Target: dynein light chain Tctex-type 1, from Rhabditidae.

Target sequence: MALPEEEVQMIIKQVLDEVVGVNSEYTHKDSVQWNQKTVEGIAKKLVAAGKPYKYIVTSSFLQVSSGSGLNVSTISYWNKLTDTSYMYRWETKTMLAIVYVFAVAI

Starting nanobody binder, numbered sequentially along the chain: QVQLQESGGGLVQPGGSLRLSCAASGLTISRYTLSWYRQAPGKERELVATTLRSTGETQYADSVKGRFTISRDNAKNTVSLQMNSLKPEDTAVYYCNLFSLSDEPEGDYWGQGTQVTVSS

A model of the two together, with the target as the first chain:
């Protein structure tokens, strides 16, 4: 079975805290590095669980400002009995990060 | 040489308490996010509790919330798990984990585990 949602959300939060931290201020240059380290760190933790799954991990960082909107849509054609996705919204005073994890059974 | 050694496991009756400890040598735990995982026989390993490096915020699996408390002692270089109101389903080998992606010692370190058995 895929990892419980609560465990995946704990992992995502751990990685974002390690890579970025809640007190960091957004710069575009930093966000490029943060995104890369975030998806790599999450994938490492998920793979370490040793389950027979493939993972697709995405992370998007947005600087918080008035008048900004973000809409994200996903669609998956898969085996809904075994395959699942997870979403985590991470917010600080200056930033929003949206993380998706797709777990597809091997 | 990095070593993580768990202790405090054992046999306990349902409703009882245990305190697990993980002593680290060869590294400084203040540089790491600290977690406890467990693995029951025939089951996959699961994350139980975490204390975050940067904020000290704690996270718990729903199955243990209100019963387990993770804590760190940077002076003694140890992380602990206080387990109260133990249930048979808490029976597992418990592992400590130290994790960091920072530019300072990056790593993902695991102890050898300590057995917790909850039965009458």
């Amino acid at each position: 079975m895929a990892l419980p949602e609560e465990e995946v959300q704990m992992i995502i939060k751990q990685v974002l805290d390690e890579v970025v931290g809640v007190n960091s201020e957004y710069t575009h240059k930093d966000s490029v590095q943060w995104n890369q380290k975030t998806v790599e760190g999450i994938a490492k933790k998920l793979v370490a669980a040793g389950k027979p799954y493939k993972y697709i991990v995405t992370s998007s960082f947005l600087q918080v400002s008035s008048g900004s909107g973000l809409n994200v849509s996903t669609i998956s054609y898969w085996n809904k009995l075994t395959d699942t996705s997870y979403m985590y919204r991470w917010e600080t005073k200056t930033m929003l990060a949206i993380v998706y994890v797709f777990a597809v059974a091997i | 040489q990095v070593q993580l050694q768990e202790s405090g496991g054992g046999l306990v009756q349902p409703g009882g308490s245990l305190r697990l400890s993980c002593a680290a040598s060869g590294l400084t735990i203040s540089r790491y996010t600290l977690s406890w995982y467990r693995q029951a026989p025939g089951k996959e390993r699961e994350l139980v509790a975490t204390t975050l490096r940067s904020t000290g915020e704690t996270q718990y699996a729903d199955s243990v919330k209100g019963r387990f408390t993770i804590s760190r002692d940077n002076a003694k270089n140890t992380v602990s798990l206080q387990m109260n109101s133990l249930k048979p389903e808490d029976t597992a080998v418990y592992y400590c984990n130290l994790f960091s992606l920072s530019d300072e010692p990056e790593g993902d370190y695991w102890g050898q585990g300590t057995q917790v058995t909850v039965s009458s």

All structures and outcomes here are computed predictions, and none has been tested by experiment.

## Trial 1: Gln59

If glutamine 59 in the binder's CDR2 is mutated to glutamate, binding is predicted to fall sharply. Gln59 rests against target Met10 and Lys13, while the variant cannot be placed reliably on the target. Glutamate is nearly the same shape, so a charge beside the nonpolar methionine may be the problem, despite the nearby lysine. The starting design remains the template, the best so far.

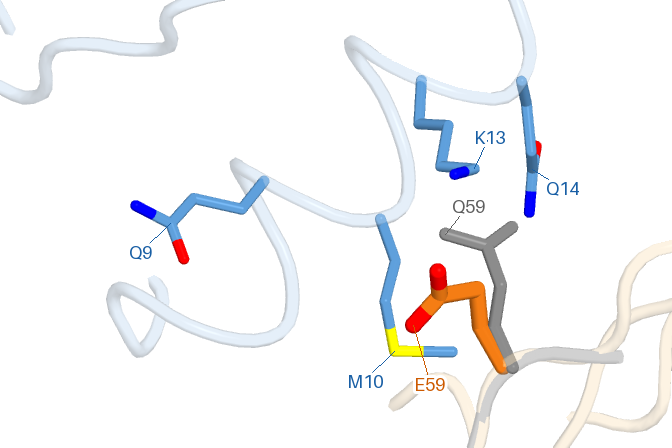
Glutamine 59 to glutamate, overlaid on the template's pose, with the old side chain gray, the new one orange, and target Gln9, Met10, Lys13 and Gln14 blue. Only one of the repeated predictions is pictured each time, with dashes for its possible hydrogen bonds; the discussion ignores those that don't recur across predictions.

## Trial 2: Leu52, Leu101

With leucine 52 to isoleucine in CDR2 and leucine 101 to glutamate in CDR3, estimated affinity is far below the template's. Leu52 lies against target Gln14 and Asp17, and Leu101 against target Glu18 and Gly41. No dependable binding mode emerges. Repulsion from target Glu18 and a poor fit of the beta-branched isoleucine are both plausible.

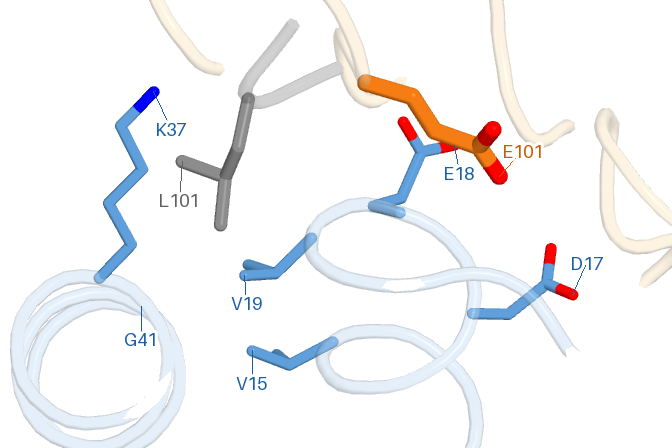
Leucine 101 to glutamate, overlaid on the template's pose, near target Val15, Glu18, Val19 and Gly41.

## Trial 3: Tyr32, Arg53, Ser54

Tyrosine 32 to leucine, arginine 53 to asparagine and serine 54 to asparagine, versus the template: predicted much worse. Binder Tyr32 in CDR1 has no stable contact, but in CDR2, Arg53 forms a salt bridge with target Glu18 and Ser54 hydrogen-bonds to target Asp17. The variant's placement is uncertain, perhaps because it removes a positive charge facing these acids.

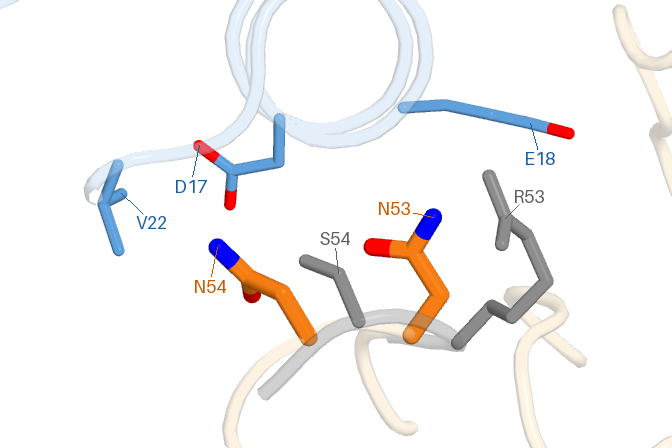
Arginine 53 and serine 54, each to asparagine, beside target Asp17, Glu18 and Val22.

## Trial 4: Ser54

Predicted affinity for the serine 54 to arginine variant rises greatly. Serine offers a hydrogen bond to target Asp17. Arginine bonds to that residue through its own backbone, hydrogen-bonds to the target backbone at Asp17 and Glu18, and lies along both and Gly21. Binder Arg53 and Thr55 also gain hydrogen bonds to target Asp17. A long, positive donor seems well suited to this acidic helix end. The variant becomes the template.

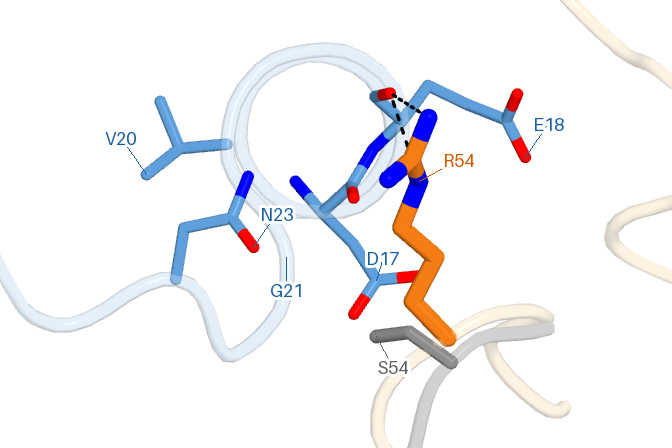
Serine 54 to arginine, beside target Asp17, Glu18, Val20 and Gly21.

## Trial 5: Ile29, Thr55, Phe99

If the binder takes isoleucine 29 to valine, threonine 55 to serine and phenylalanine 99 to leucine, binding is expected to go up. Position 29 in CDR1 makes no lasting contact either way. Ser55 keeps the hydrogen bonds to target Asp17 but sheds threonine's packing. In CDR3, Phe99 touches target Val15, Glu18 and Lys45, whereas Leu99 retains only Glu18.

Nearby, binder Leu101 gains contacts with target Val19 and Lys37, and binder Ser102 with the backbone of target Glu18. Less bulk may let CDR3 settle differently, though no single mutation can be credited. All three enter the template.

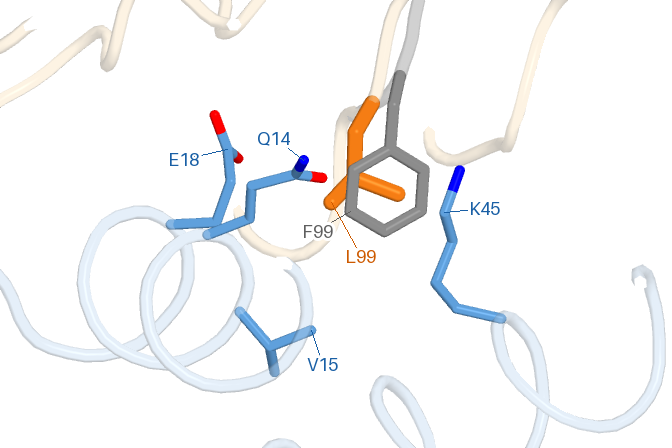
Phenylalanine 99 to leucine, among target Gln14, Val15, Glu18 and Lys45.

## Trial 6: Glu57, Pro105

With glutamate 57 to aspartate and proline 105 to threonine, affinity is estimated to be much higher than the template's. The shorter acid in CDR2 keeps the salt bridge to target Lys13, and neither residue at CDR3 position 105 holds a target contact. Binder Arg54 now bonds to the target backbone at Val20 in place of Asp17, and binder Tyr37 loses its hydrogen bond to target Lys45. These shifts do not readily explain so large a gain. Both mutations are carried forward.

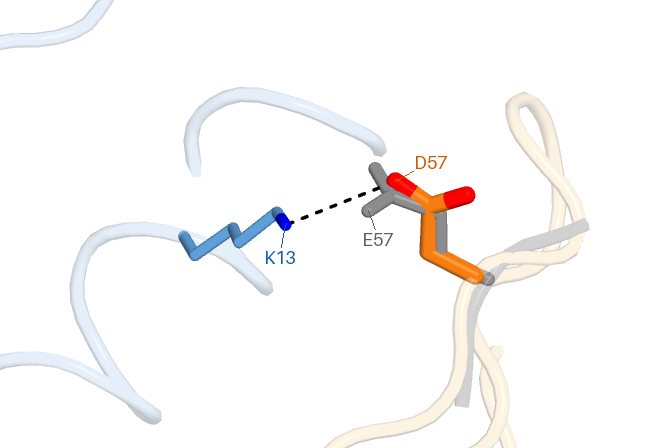
Glutamate 57 to aspartate, beside target Lys13.

## Trial 7: Leu101

Leucine 101 to glycine, against the template: predicted far worse. By now Leu101 covers target Val15, Glu18 and Val19, and without its side chain no convincing complex forms. Glycine probably leaves the valines uncovered and loosens CDR3.

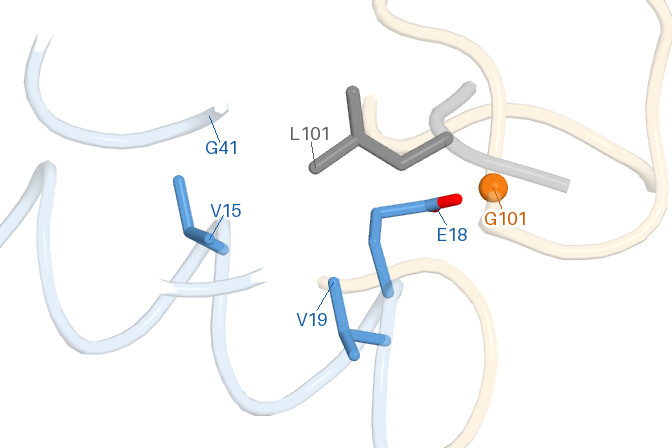
Leucine 101 to glycine, overlaid on the template's pose, near target Val15, Glu18, Val19 and Gly41.

## Trial 8: Ser35, Ser55, Asp57

Predicted affinity for serine 35 to glutamine, serine 55 to arginine and aspartate 57 to tyrosine together drops steeply. Ser35 in CDR1 hydrogen-bonds to target Gln14, Ser55 to target Asp17, and Asp57 pairs with target Lys13. The variant has no reliable placement. Each short polar residue grows larger, so crowding may compound the loss of the acid.

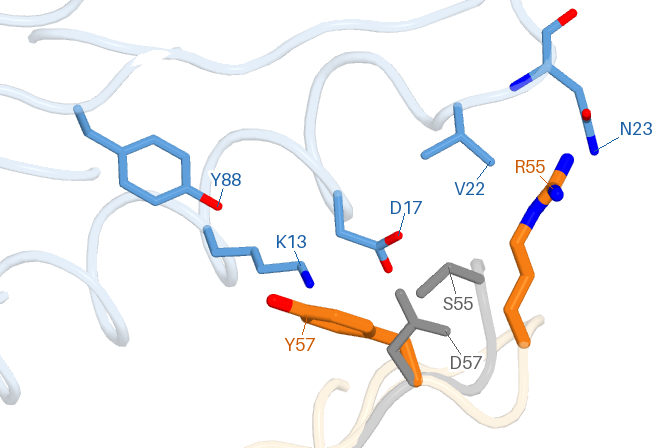
Aspartate 57 to tyrosine and serine 55 to arginine, overlaid on the template's pose, near target Lys13, Asp17 and Val22.

## Trial 9: Thr33

If threonine 33 in CDR1 is mutated to glutamine, modelled binding goes down greatly. Thr33 fits against target Gln14 and Glu18 and hydrogen-bonds to the latter. Glutamine bonds to the backbone of target Gln14 but gives up Glu18. Farther away, the links from binder Leu47 to target Glu7 and binder Asp57 to target Lys13 disappear, suggesting that the longer side chain displaces the binder.

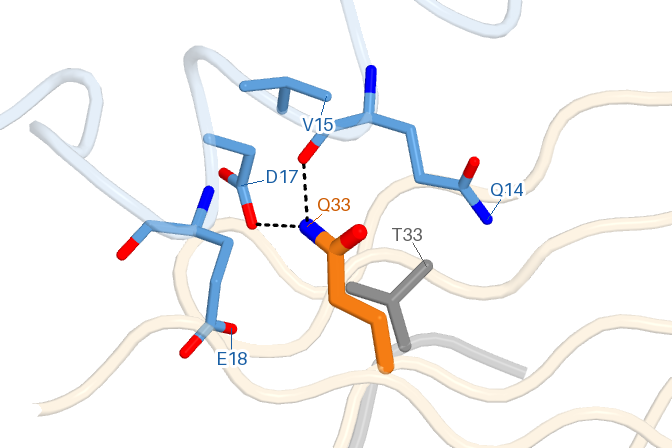
Threonine 33 to glutamine, beside target Gln14, Val15, Asp17 and Glu18.

## Trial 10: Thr33, Ser55, Ser100

With threonine 33 to serine, serine 55 to threonine and serine 100 to asparagine, estimated affinity is lower than the template's. Ser33 moves its side-chain hydrogen bond from target Glu18 to Gln14, which loses its bond to binder Thr50. Thr55 trades hydrogen bonds with target Asp17 for contact with Val22. Binder position 100 only grazes target Glu18 either way. Disturbed hydrogen bonding may be the cost, although Thr55 does bond to that aspartate in an earlier template.

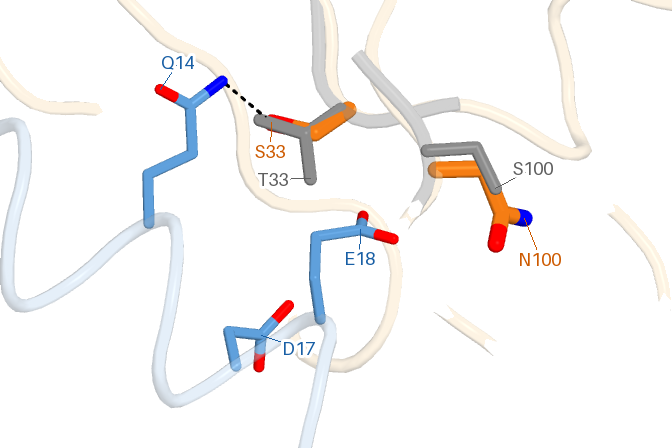
Threonine 33 to serine and serine 100 to asparagine, near target Gln14, Asp17 and Glu18.

## Trial 11: Tyr32, Leu52, Glu106

Tyrosine 32 to glycine, leucine 52 to phenylalanine and glutamate 106 to glutamine, versus the template: computed to be much worse. Binder positions 32 and 106 have marginal contact at most. Phe52 adds target Met10 to the leucine's contacts, yet binder Leu47, Asp57 and Gln59 lose polar links to target Glu7, Lys13 and Met10, respectively. The ring may wedge the surfaces apart, or glycine may destabilize CDR1.

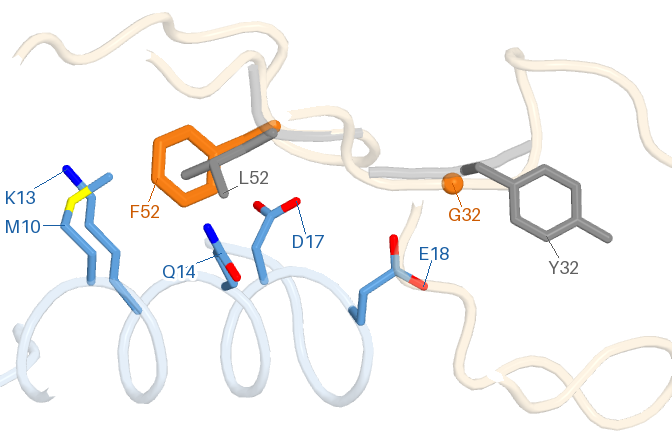
Leucine 52 to phenylalanine and tyrosine 32 to glycine, near target Met10, Lys13, Gln14, Asp17 and Glu18.

## Trial 12: Asp57, Leu99, Ser102

Predicted affinity with aspartate 57 to glutamate, leucine 99 to phenylalanine and serine 102 to glycine stays about the same. Glu57 preserves the salt bridge to target Lys13, and position 102 still only brushes target Glu18. Phe99 regains packing against target Val15, Glu18 and Lys45, while binder Thr33 and Leu101 lose contacts with target Glu18 and Val19, respectively. Gains and losses may cancel. The template is unchanged.

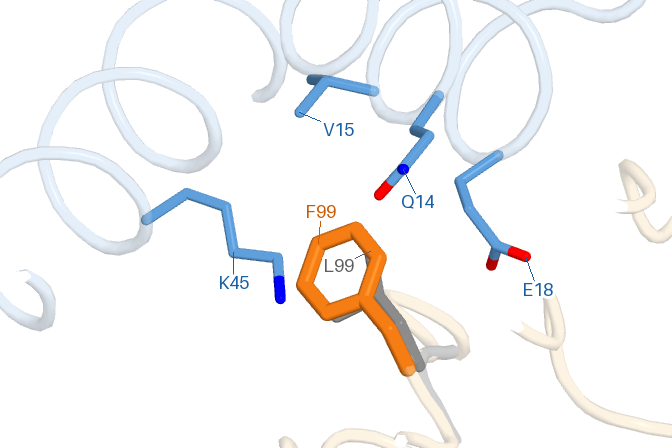
Leucine 99 to phenylalanine, among target Gln14, Val15, Glu18 and Lys45.

## Trial 13: Arg53, Ser102

If arginine 53 to histidine and serine 102 to tyrosine are applied, binding is expected to weaken greatly. Arg53 pairs with target Glu18, which Ser102 hardly reaches, and the variant finds no well-defined pose. Histidine, shorter and mostly neutral, probably cannot replace the salt bridge, and tyrosine's bulk may also interfere.

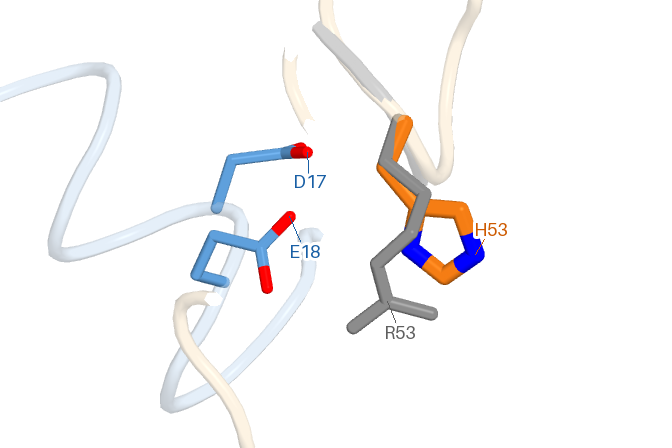
Arginine 53 to histidine, overlaid on the template's pose, beside target Asp17 and Glu18.

## Trial 14: Leu52, Ser55, Glu106

Leucine 52 to asparagine, serine 55 to arginine and glutamate 106 to tyrosine, against the template: predicted far worse. Leu52 spans target Lys13, Gln14 and Asp17, Ser55 bonds to that aspartate, and Glu106 skims target Lys44. The new complex is too uncertain to assign contacts. Lost nonpolar packing and crowding in CDR2 are possible causes.

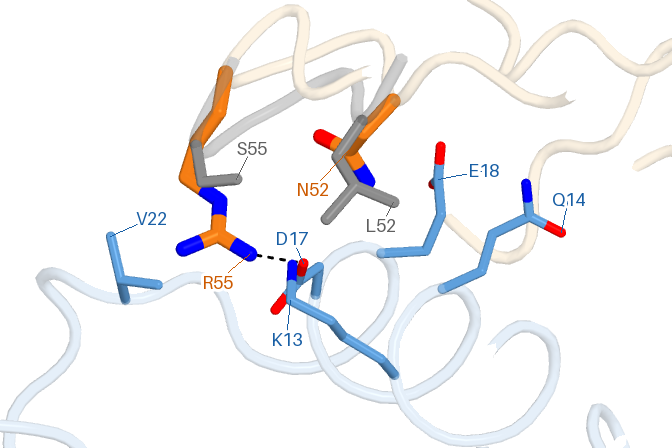
Serine 55 to arginine and leucine 52 to asparagine, near target Lys13, Gln14, Asp17 and Val22.

## Trial 15: Arg53

Predicted affinity for the arginine 53 to glycine variant falls sharply. The backbone hydrogen bond to target Asp17 survives, but the packing and salt bridge with target Glu18 vanish. This lone mutation points to the side chain as an important contributor.

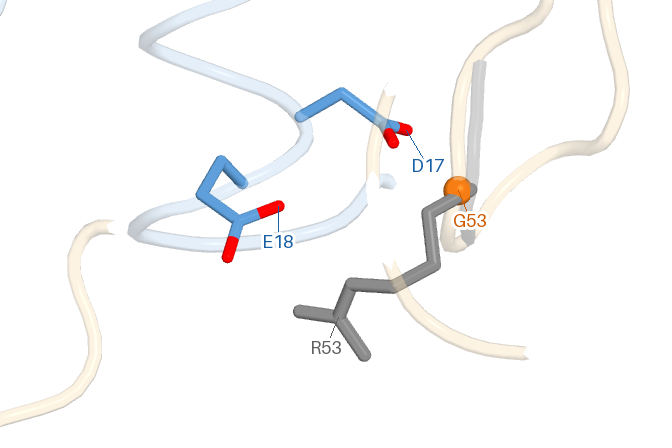
Arginine 53 to glycine, beside target Asp17 and Glu18.

## Trial 16: Leu52, Arg54, Ser102

If the binder takes leucine 52 to methionine, arginine 54 to asparagine and serine 102 to threonine, computed binding drops greatly. Met52 touches the same residues as leucine, and position 102 stays peripheral. Asn54 still reaches target Asp17 and Gly21 but lacks arginine's bonds to the target backbone at Glu18 and Val20. Binder Thr33 and Gln59 also lose contacts. Reduced reach and charge at position 54 are plausible causes, though not isolated here.

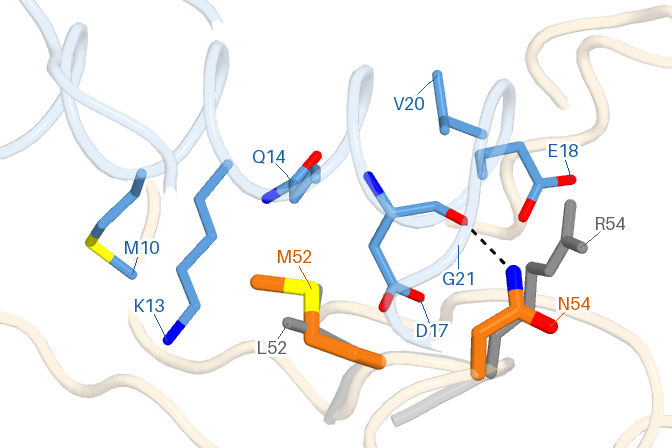
Arginine 54 to asparagine and leucine 52 to methionine, near target Lys13, Gln14, Asp17, Glu18, Val20 and Gly21.

## Trial 17: Arg53

The arginine 53 to glutamine variant's affinity is estimated to be far lower than the template's. Glutamine loses the salt bridge and scarcely meets target Asp17 or Glu18, while binder Thr33 and Leu47 lose contacts with target Glu18 and Glu7. Polarity alone apparently cannot replace arginine's length and charge.

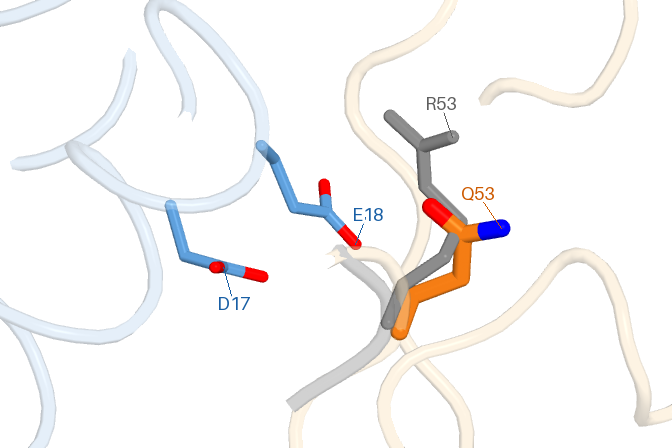
Arginine 53 to glutamine, beside target Asp17 and Glu18.

## Trial 18: Leu52

Leucine 52 to valine, versus the template: predicted much worse. Leucine lies across target Lys13, Gln14 and Asp17, whereas valine yields no trustworthy pose. The shorter, beta-branched side chain probably cannot reach the nonpolar stems of those residues.

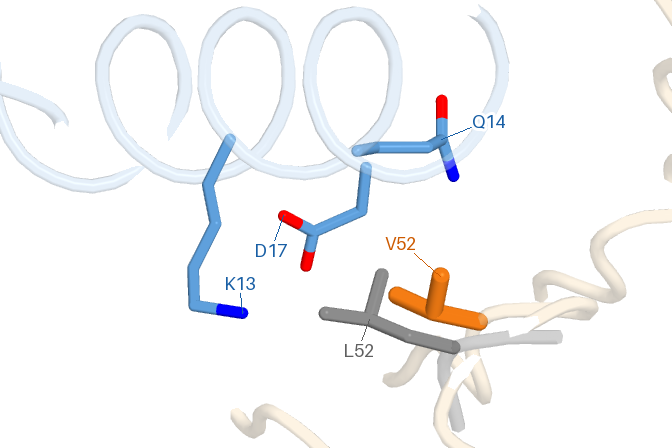
Leucine 52 to valine, beside target Lys13, Gln14 and Asp17.

## Final design

The best design is the template from trial 6, predicted to bind far better than the start. It carries isoleucine 29 to valine, serine 54 to arginine, threonine 55 to serine, glutamate 57 to aspartate, phenylalanine 99 to leucine and proline 105 to threonine.

Final sequence: QVQLQESGGGLVQPGGSLRLSCAASGLTVSRYTLSWYRQAPGKERELVATTLRRSGDTQYADSVKGRFTISRDNAKNTVSLQMNSLKPEDTAVYYCNLLSLSDETEGDYWGQGTQVTVSS

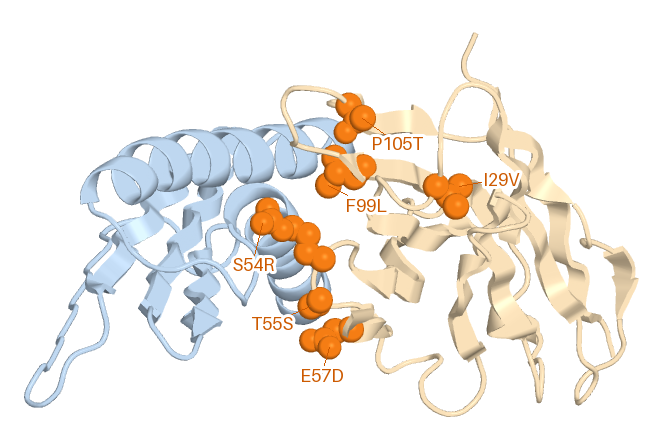
The whole final complex, with the target pale blue, the binder pale orange and side chains that differ from the start as orange spheres.

## What the target wants

The predictions favor arginines at binder positions 53 and 54, facing target Asp17 and Glu18. The first supplies a salt bridge, and the second reaches backbone groups at the helix end. They also favor leucine at binder position 52, across target Lys13, Gln14 and Asp17, and at 101, over target Val15 and Val19.

Around this core, the favored binder has small hydroxyl residues, Thr33, Ser35, Thr50 and Ser55, bonding to target Gln14, Asp17 and Glu18. It keeps an acid at 57 for target Lys13 and neutral Gln59 against target Met10. Binder Leu47 meets target Glu7 and Met10, and binder Glu44, Asp103 and Asp108 pair with target Lys51, Lys37 and Lys45, although no trial varies these. Position 99 appears to accept leucine or phenylalanine.

Single mutations argue against glycine or glutamine at binder position 53, valine at 52, glycine at 101, glutamine at 33 and glutamate at 59. Combined mutations suggest, less firmly, avoiding asparagine at 54, arginine at 55, an aromatic ring at 52 or 57, and an acid at 101.